# Side-chain replacements in a nanobody against a Fictibacillus DUF3221 protein

The target was a DUF3221 domain-containing protein from Fictibacillus.

Target sequence, possibly a single domain: MRYALILITINMLLFGCSSTTFFEGELLENKKVHLIVDCSDEVNRGENNVKDLGYLCKVVVTVKTVFLNENSEKINSEQLQNGANLKIVLYGPSKISKNVESREVEAKEIHMLTD

Starting nanobody, numbered sequentially rather than by an antibody scheme: QVQLVESGGGLVQAGDSLRLACAASGITDSIIPMGWFRQAPGKEREYIARIIWSSGSTYYADSVKGRYTISRDNAKNTAYLQMNSLKPEDTANYYCAALELRETGGRTVFDEYWGQGTQVTVSS

A model of the two together, with the target as the first chain:
Amino acid sequence: MRYALILITINMLLFGCSSTTFFEGELLENKKVHLIVDCSDEVNRGENNVKDLGYLCKVVVTVKTVFLNENSEKINSEQLQNGANLKIVLYGPSKISKNVESREVEAKEIHMLTD
Amino acid sequence: QVQLVESGGGLVQAGDSLRLACAASGITDSIIPMGWFRQAPGKEREYIARIIWSSGSTYYADSVKGRYTISRDNAKNTAYLQMNSLKPEDTANYYCAALELRETGGRTVFDEYWGQGTQVTVSS
């Protein structure tokens, strides 16, 4: 007698959905030891239902943080102007979420982006 | 404490325009975004628009894009919502909101404030 083994495979679509190693956003304030960046697009990634005014990230800057222009040339943090579009590169995968603690992050690299 | 006061609501006909104002008082630090939401009876609160105070950058929900304009008067700490080509579906209580960044004891704190709302009723 042959028993048919029915394997029910649960396909969990694990796209690393809420985690990221970088995000983009507008610089709102440069407080030197940290930046205030509008991270609403990352918090709402894959979502079309916005119920809050928006989301701000505290981007911690250290002596190890590298600042780059759009040509990947090193710059000083003072060259960042409010309103600039930035790419914030993180040290590892992070979930940037509606939870306020998730929106305090340390930057490995900060890149100025072109419009 | 920050207080937000909406004004400019009322009863209008379809096709009319209205201008809402949201005046902020009691600000101790900077307000970064100010914006508008609406809520019709029995429905969830709907995002409408926001403006970034420092840059003037504006953002709109798709449902109102092209019909509504958000603007600001920094000297008065006031945001405005110009609503054109109003439809009965725009009938709702309209709320102003603001996000204030504060620094206390070396900490960065984000406080969210809401007004009490102003009613807009659009009849056909």
């Amino acid at each position: 007698m042959r028993y048919a083994l029915i394997l029910i495979t649960i396909n969990m679509l694990l796209f690393g959905c809420s985690s990221t190693t970088f995000f983009e956003g507008e610089l709102l304030e440069n407080k030197k030891v940290h930046l205030i960046v509008d991270c609403s697009d990352e918090v709402n990634r894959g979502e079309n239902n916005v119920k809050d005014l928006g989301y701000l990230c505290k981007v911690v800057v250290t002596v190890k943080t590298v600042f780059l222009n759009e040509n990947s040339e090193k710059i000083n943090s003072e060259q960042l102007q409010n309103g600039a579009n930035l790419k914030i590169v993180l040290y590892g995968p992070s979930k940037i979420s509606k939870n306020v603690e998730s929106r305090e992050v340390e930057a490995k690299e900060i890149h100025m982006l072109t419009d | 404490q920050v207080q937000l006061v909406e004004s400019g609501g009322g009863l209008v006909q379809a096709g009319d325009s209205l201008r809402l104002a949201c005046a902020a008082s009691g600000i101790t630090d900077s307000i970064i975004p100010m914006g508008w939401f609406r809520q019709a009876p029995g429905k969830e609160r709907e995002y409408i628009a926001r403006i970034i105070w420092s840059s003037g950058s504006t953002y709109y929900a798709d449902s109102v894009k092209g019909r509504y304009t958000i603007s600001r008067d920094n000297a008065k700490n006031t945001a405005y919502l110009q609503m054109n080509s109003l439809k009965p579906e725009d009938t709702a209580n309209y709320y102003c909101a603001a996000l204030e960044l504060r620094e206390t004891g070396g900490r960065t704190v984000f406080d969210e404030y809401w007004g009490q709302g102003t009613q807009v009723t659009v009849s056909s």

Nothing was measured in the lab; every structure was predicted, and every effect was judged from the computed interface.

## The loops around target Leu53 and Leu56

In the first trial, given arginine 50 to leucine in CDR2 and leucine 99 to methionine in CDR3, the model expected greatly diminished binding. The binder's Arg50 had formed a salt bridge with target Asp38 and lain against target Leu53, while its Leu99 met target Leu56. Leucine cannot supply that charge, a plausible cost, but the variant had no reliable pose to inspect.

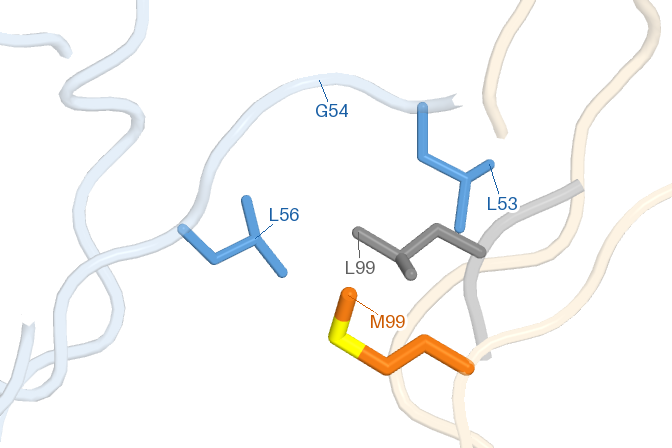
Leucine 99 to methionine near target Leu53, Gly54 and Leu56, with the old side chain gray, the new one orange and target residues blue. Dashes in these pictures mark polar contacts in a single prediction; the text follows the consensus of the predictions, so the two can differ.

Serine 55 to glutamate in CDR2, with leucine 99 to tyrosine, weakened predicted binding compared with the starting design. The binder's Ser55 had hydrogen-bonded to target Glu26, so glutamate may have brought two negative charges together. The complex was too uncertain to separate this from the bulk of the tyrosine.

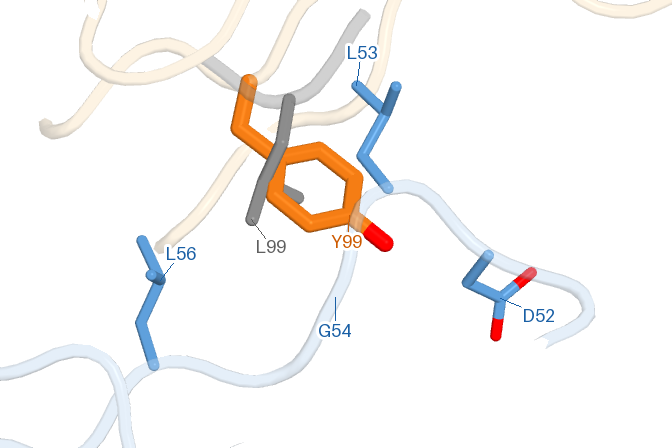
Leucine 99 to tyrosine beside target Asp52, Leu53 and Leu56.

Introduced into the starting design, serine 30 to lysine and glycine 35 to leucine in CDR1, plus alanine 98 to asparagine in CDR3, produced a large predicted loss in binding. The binder's Ser30 had only grazed target Glu29, as its Gly35 and Ala98 had target Leu53. Larger residues may have crowded that leucine, although no dependable pose emerged.

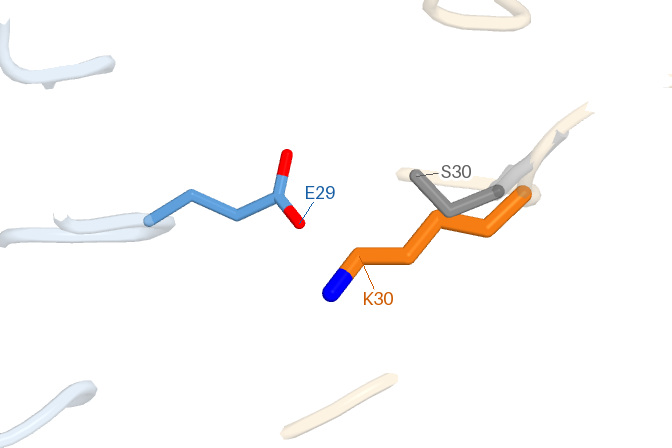
Serine 30 to lysine near target Glu29, overlaid on the earlier pose.

Relative to the starting design, phenylalanine 110 to methionine and glutamate 112 to methionine, both in CDR3, hardly altered the modelled association. The binder's Met110 kept the contact with target Leu56 but not Val100. Its Met112 removed a negative charge near target Asp52 and rested on target Leu53, while its Glu44 lost a salt bridge to target Lys51. Gains and losses may have cancelled.

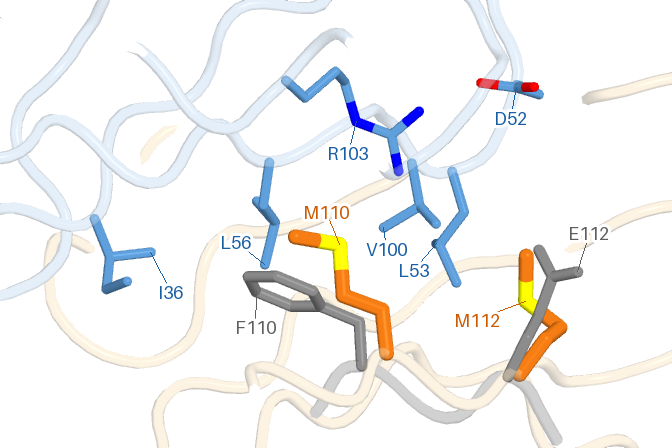
Phenylalanine 110 and glutamate 112, each changed to methionine, near target Asp52, Leu53, Leu56 and Val100.

Given isoleucine 52 to leucine in CDR2 and phenylalanine 110 to tyrosine, the model expected essentially unaltered binding. Binder position 52 exchanged target Leu28 for Glu26 and Asp38, and the tyrosine held target Leu56 without Val100. These conservative replacements seemed merely to redistribute the packing, and neither was kept.

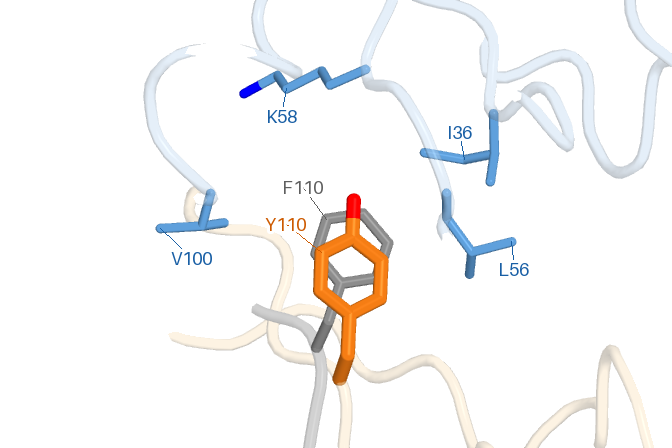
Phenylalanine 110 to tyrosine near target Ile36, Leu56 and Val100.

## The contacts with target Glu26, Asp38, Asp52 and Leu53

Proline 33 to methionine in CDR1, with arginine 50 to valine and serine 57 to lysine in CDR2, greatly weakened predicted binding. The proline had touched target Leu53, and the serine had hydrogen-bonded to target Glu26. Lysine might seem a good partner for that acid, but target Asp38 was losing its arginine at the same time, and the model could not place the binder with confidence.

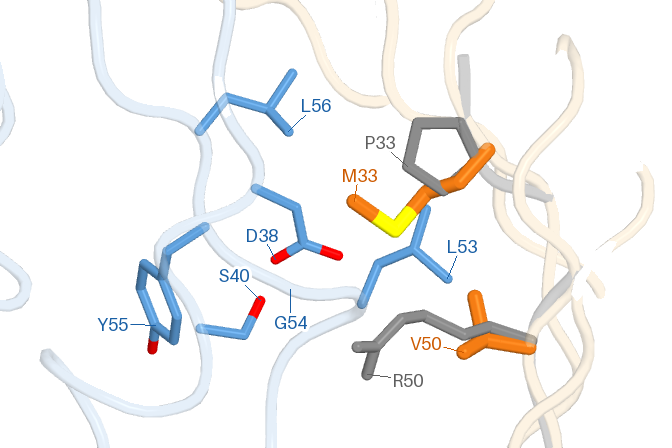
Proline 33 to methionine and arginine 50 to valine near target Asp38 and Leu53, overlaid on the earlier pose.

Introduced into the starting design, serine 57 to tyrosine and phenylalanine 110 to valine produced a predicted loss in binding. Tyrosine may be too long to reproduce serine's hydrogen bond to target Glu26, and valine too short to reach target Leu56. With the pose unresolved, both ideas remained conjecture.

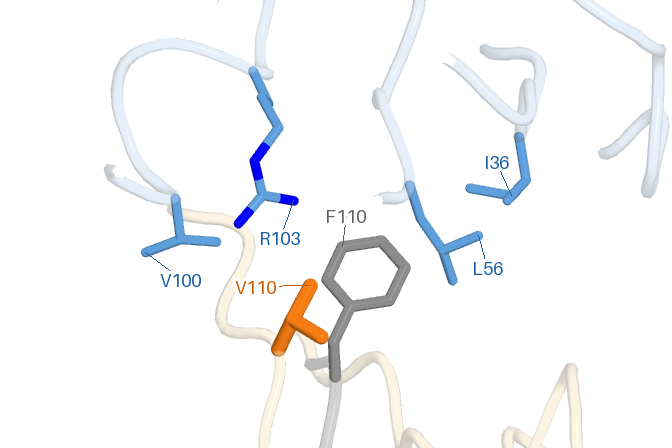
Phenylalanine 110 to valine near target Leu56 and Val100.

Relative to the same design, alanine 98 to arginine and threonine 108 to asparagine in CDR3 sharply weakened the modelled association. The alanine had only brushed target Leu53, and the threonine target His34 and Lys58. No clear pose resulted, but both enlargements of binder Ala98 had now accompanied large losses, suggesting limited room there.

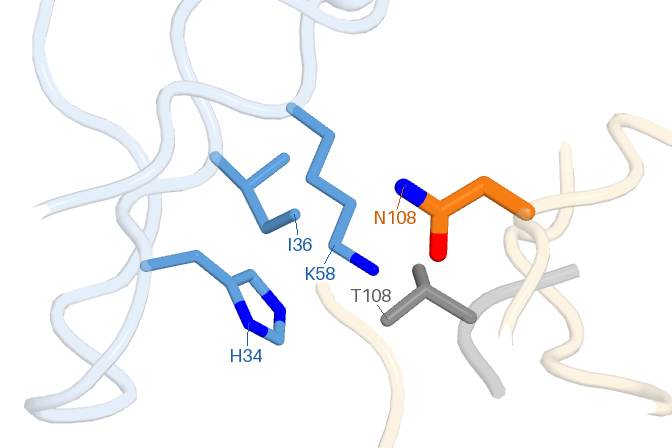
Threonine 108 to asparagine near target His34, Ile36 and Lys58.

Given methionine 34 to leucine in CDR1, arginine 50 to asparagine, and glutamate 103 to glycine in CDR3, the model expected much poorer binding. The methionine had scarcely reached target Leu53, but the other replacements removed the salt-bridge partners of target Asp38 and Lys31. Those seemed the likelier costs, though the new arrangement was uncertain.

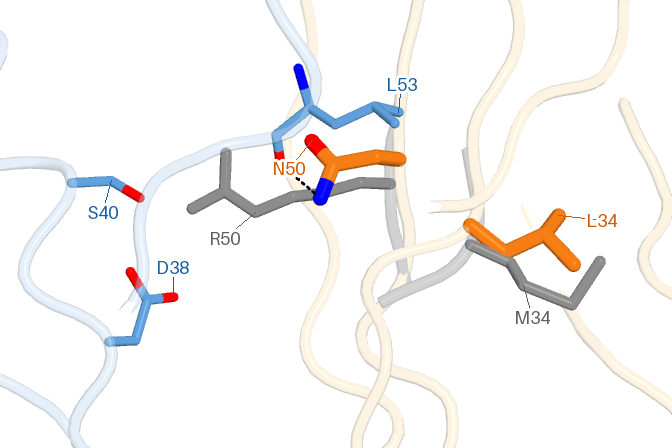
Arginine 50 to asparagine and methionine 34 to leucine near target Asp38 and Leu53.

Isoleucine 32 to leucine in CDR1, arginine 50 to threonine and glutamate 112 to arginine left predicted binding about as it was. The pose shifted: binder position 32 let go of target Leu28 and Leu56, and the threonine retained target Leu53 without the Asp38 salt bridge. The binder's Arg112, however, paired with target Asp52 and hydrogen-bonded to the backbone of target Gly54, while its Tyr47 gained target Lys51 and Asp52. These contacts may have compensated for the missing Arg50. The replacements were not carried forward.

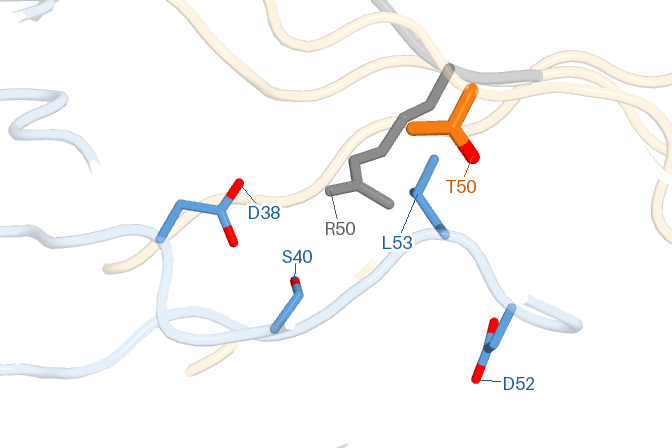
Arginine 50 to threonine near target Asp38, Asp52 and Leu53.

Introduced into the starting design, arginine 50 to tyrosine and glutamate 112 to aspartate produced a large loss in computed binding. No trustworthy pose remained. Chemically, the pair removed the positive charge facing target Asp38 while leaving an acid at the position next to target Asp52, so it offered no obvious compensation.

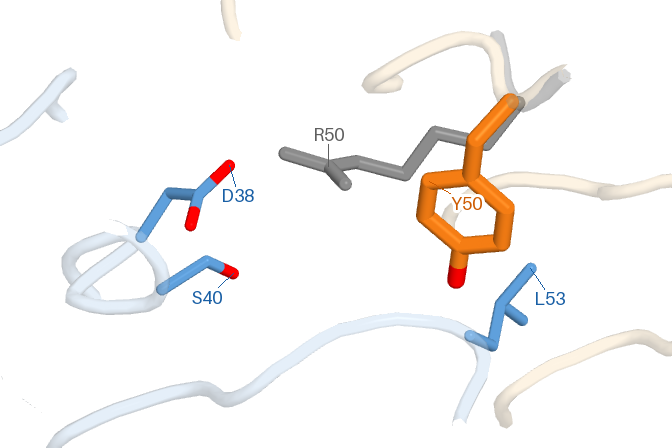
Arginine 50 to tyrosine near target Asp38 and Leu53, overlaid on the earlier pose.

Relative to the starting design, arginine 50 to asparagine, tyrosine 59 to tryptophan in CDR2 and glutamate 112 to lysine weakened the predicted association. Lysine could in principle pair with target Asp52, but the binder gave up both its charge opposite target Asp38 and a hydroxyl bonded to target Glu26. The pose was too doubtful to show any new pairing.

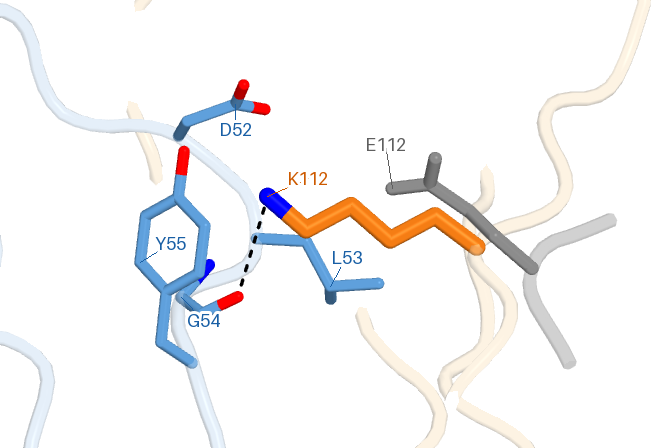
Glutamate 112 to lysine near target Asp52 and Leu53.

Given methionine 34 to valine and arginine 50 to asparagine, the model expected severely diminished binding and settled on no convincing complex. Here the binder kept Glu103, so a large loss did not require its removal. The uncompensated loss of the salt bridge to target Asp38 was again a suspect, although valine might also have disturbed CDR1.

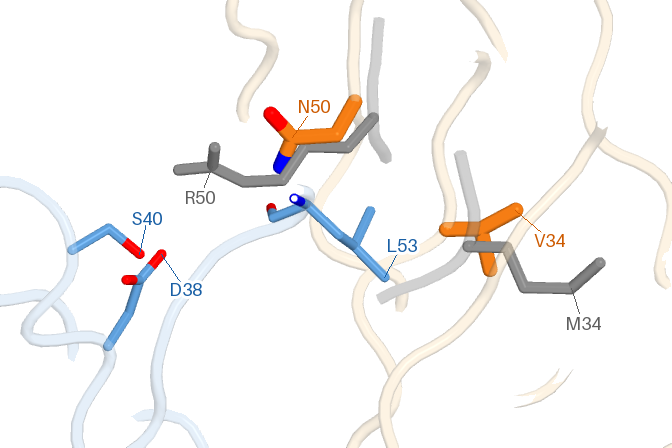
Arginine 50 to asparagine and methionine 34 to valine near target Asp38 and Leu53.

## CDR1 and CDR3 along target Leu53 to Lys58

Proline 33 to phenylalanine and threonine 108 to methionine greatly strengthened predicted binding. Where proline had met only target Leu53, the aromatic ring spread across target Asp38, Leu53, Gly54, Tyr55 and Leu56. Methionine lay against target Lys58, which threonine had hardly reached. Both probably filled unused space, and the trial could not divide the credit. This became the best design so far.

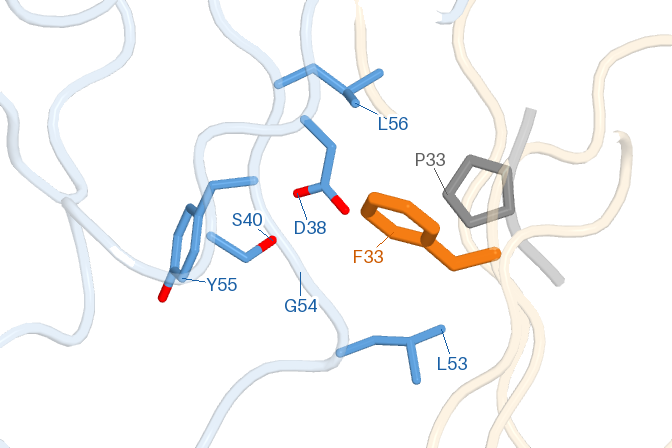
Proline 33 to phenylalanine near target Asp38 and Leu53 through Leu56.

Introduced into that design, isoleucine 32 to proline, phenylalanine 33 to tryptophan and arginine 50 to asparagine produced a large predicted loss in binding. The isoleucine had contacted target Leu56. Proline could have distorted CDR1, tryptophan could have overfilled the phenylalanine's site, and target Asp38 again lost its partner; without a secure pose, these could not be distinguished.

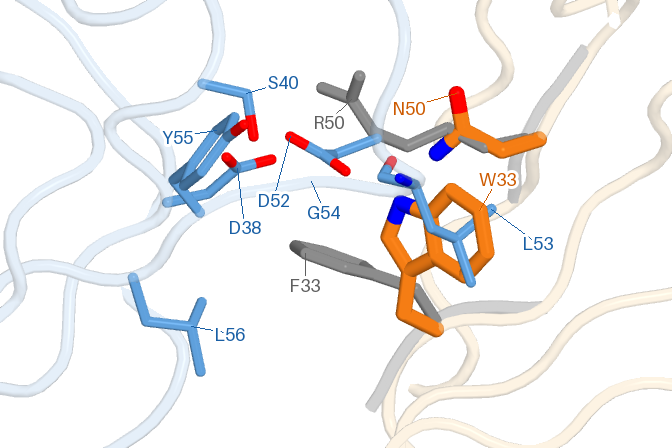
Phenylalanine 33 to tryptophan and arginine 50 to asparagine near target Asp38, Leu53 and Leu56, overlaid on the earlier pose.

Relative to the best design so far, leucine 99 to alanine and glutamate 103 to aspartate made little difference to the modelled association. The binder's Leu99 now only skimmed target Leu53 and Gly54, so trimming it presumably cost little, and aspartate preserved the salt bridge to target Lys31. Neither was retained.

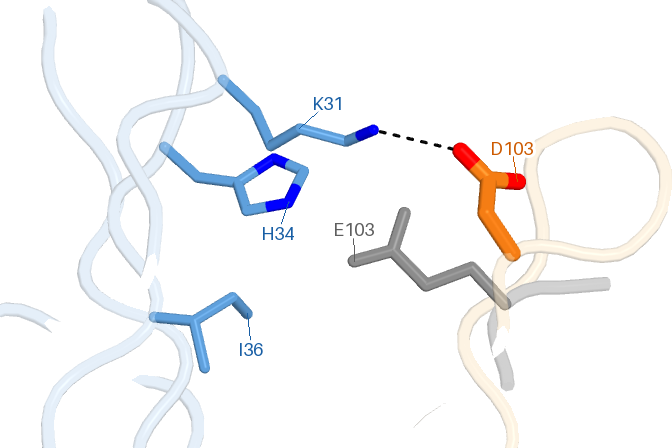
Glutamate 103 to aspartate near target Lys31 and His34.

Given phenylalanine 33 to leucine, tyrosine 59 to asparagine and phenylalanine 110 to tyrosine, the model expected roughly unchanged binding. The leucine covered only target Leu53 and Gly54, but binder Arg50 gained a hydrogen bond to target Ser40, perhaps offsetting this. The binder's Tyr59 had already become marginal, and its Tyr110 kept target Leu56 and Val100. The best design so far stood.

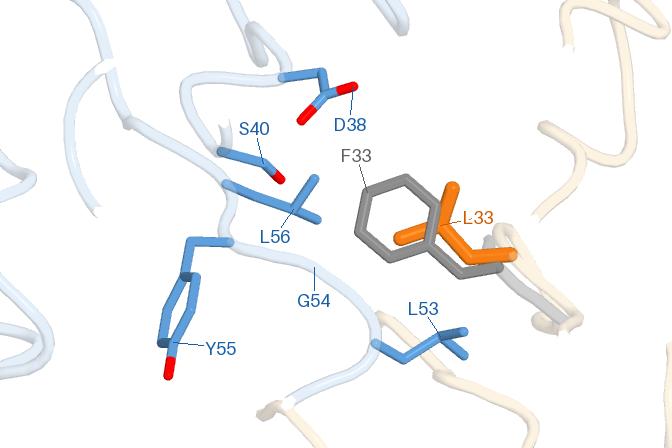
Phenylalanine 33 to leucine near target Ser40, Leu53 and Gly54.

Serine 30 to lysine, serine 57 to threonine and, in CDR3, leucine 101 to tyrosine strengthened predicted binding. The tyrosine reached target Ile36 as well as Leu56, which the leucine had contacted, and binder Met108 also gained target Leu56. Threonine preserved the hydrogen bond to target Glu26, while lysine only grazed target Glu29. Broader hydrophobic packing seemed the likeliest explanation, though no replacement was tested alone. All three were carried forward.

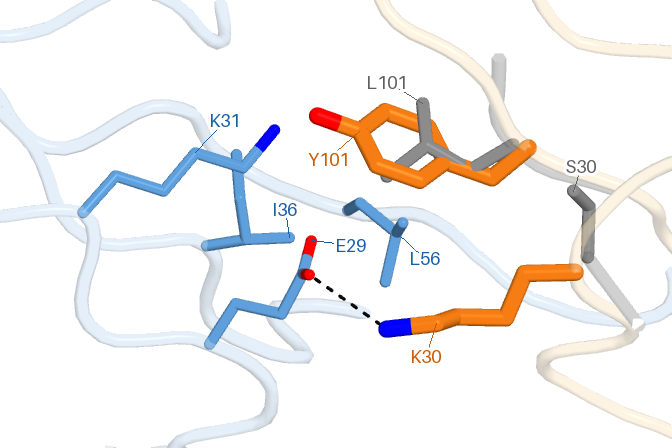
Leucine 101 to tyrosine and serine 30 to lysine near target Glu29, Ile36 and Leu56.

Introduced into this new best design so far, phenylalanine 33 to leucine and glutamate 103 to aspartate produced a large loss in predicted binding. Leucine gave up target Asp38 and Leu56. Aspartate kept the salt bridge to target Lys31, but lost the packing against it and a hydrogen bond to target His34. The binder's Tyr101 and Met108 also came away from target Leu56. Each replacement had been tolerated in other company, so the cost apparently depended on their combination or on the changed surroundings.

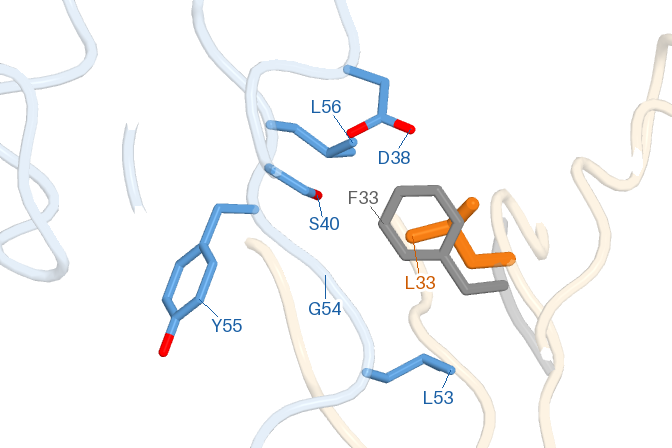
Phenylalanine 33 to leucine near target Asp38, Leu53, Gly54 and Leu56.

## The whole interface

The best design overall carried Lys30, Phe33, Thr57, Tyr101 and Met108. Its interface was confidently modelled, and it was predicted to bind far better than the starting nanobody.

Final sequence: QVQLVESGGGLVQAGDSLRLACAASGITDKIIFMGWFRQAPGKEREYIARIIWSSGTTYYADSVKGRYTISRDNAKNTAYLQMNSLKPEDTANYYCAALEYRETGGRMVFDEYWGQGTQVTVSS

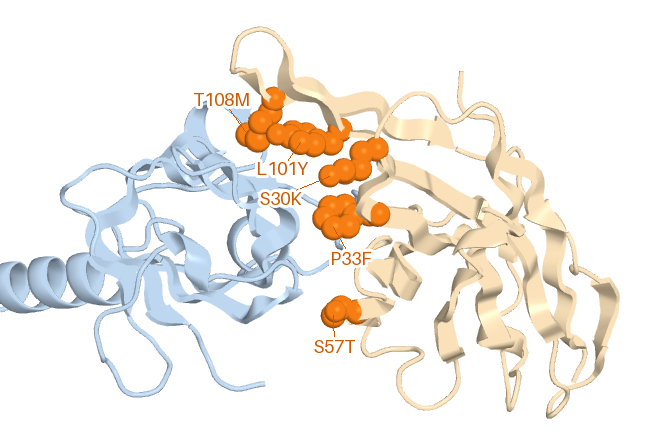
The final complex, with the target pale blue, the binder pale orange and side chains that differ from the start as orange spheres.

The predictions favored broad hydrophobic cover of target Leu53 and Leu56. In the binder, that meant phenylalanine at 33, tyrosine at 101 and a long, flexible methionine at 108, supported by Ile32, framework Phe37 and a sizeable residue at 110, where phenylalanine, tyrosine and methionine were all accommodated. Around this patch they favored matched polar groups: binder Arg50 for target Asp38, small hydroxyl side chains at 55 and 57 for target Glu26, and binder Glu103 for target Lys31 and His34.

They disfavored enlarging binder Gly35 or Ala98, putting charged or bulky residues at 55 or 57, and shortening Phe33 and Glu103 together. Replacing binder Arg50 accompanied a loss except in one shifted pose, where an arginine at 112 engaged target Asp52. Because every trial combined replacements, these preferences were inferred from combinations, and a side chain tolerated in one setting could still be costly in another.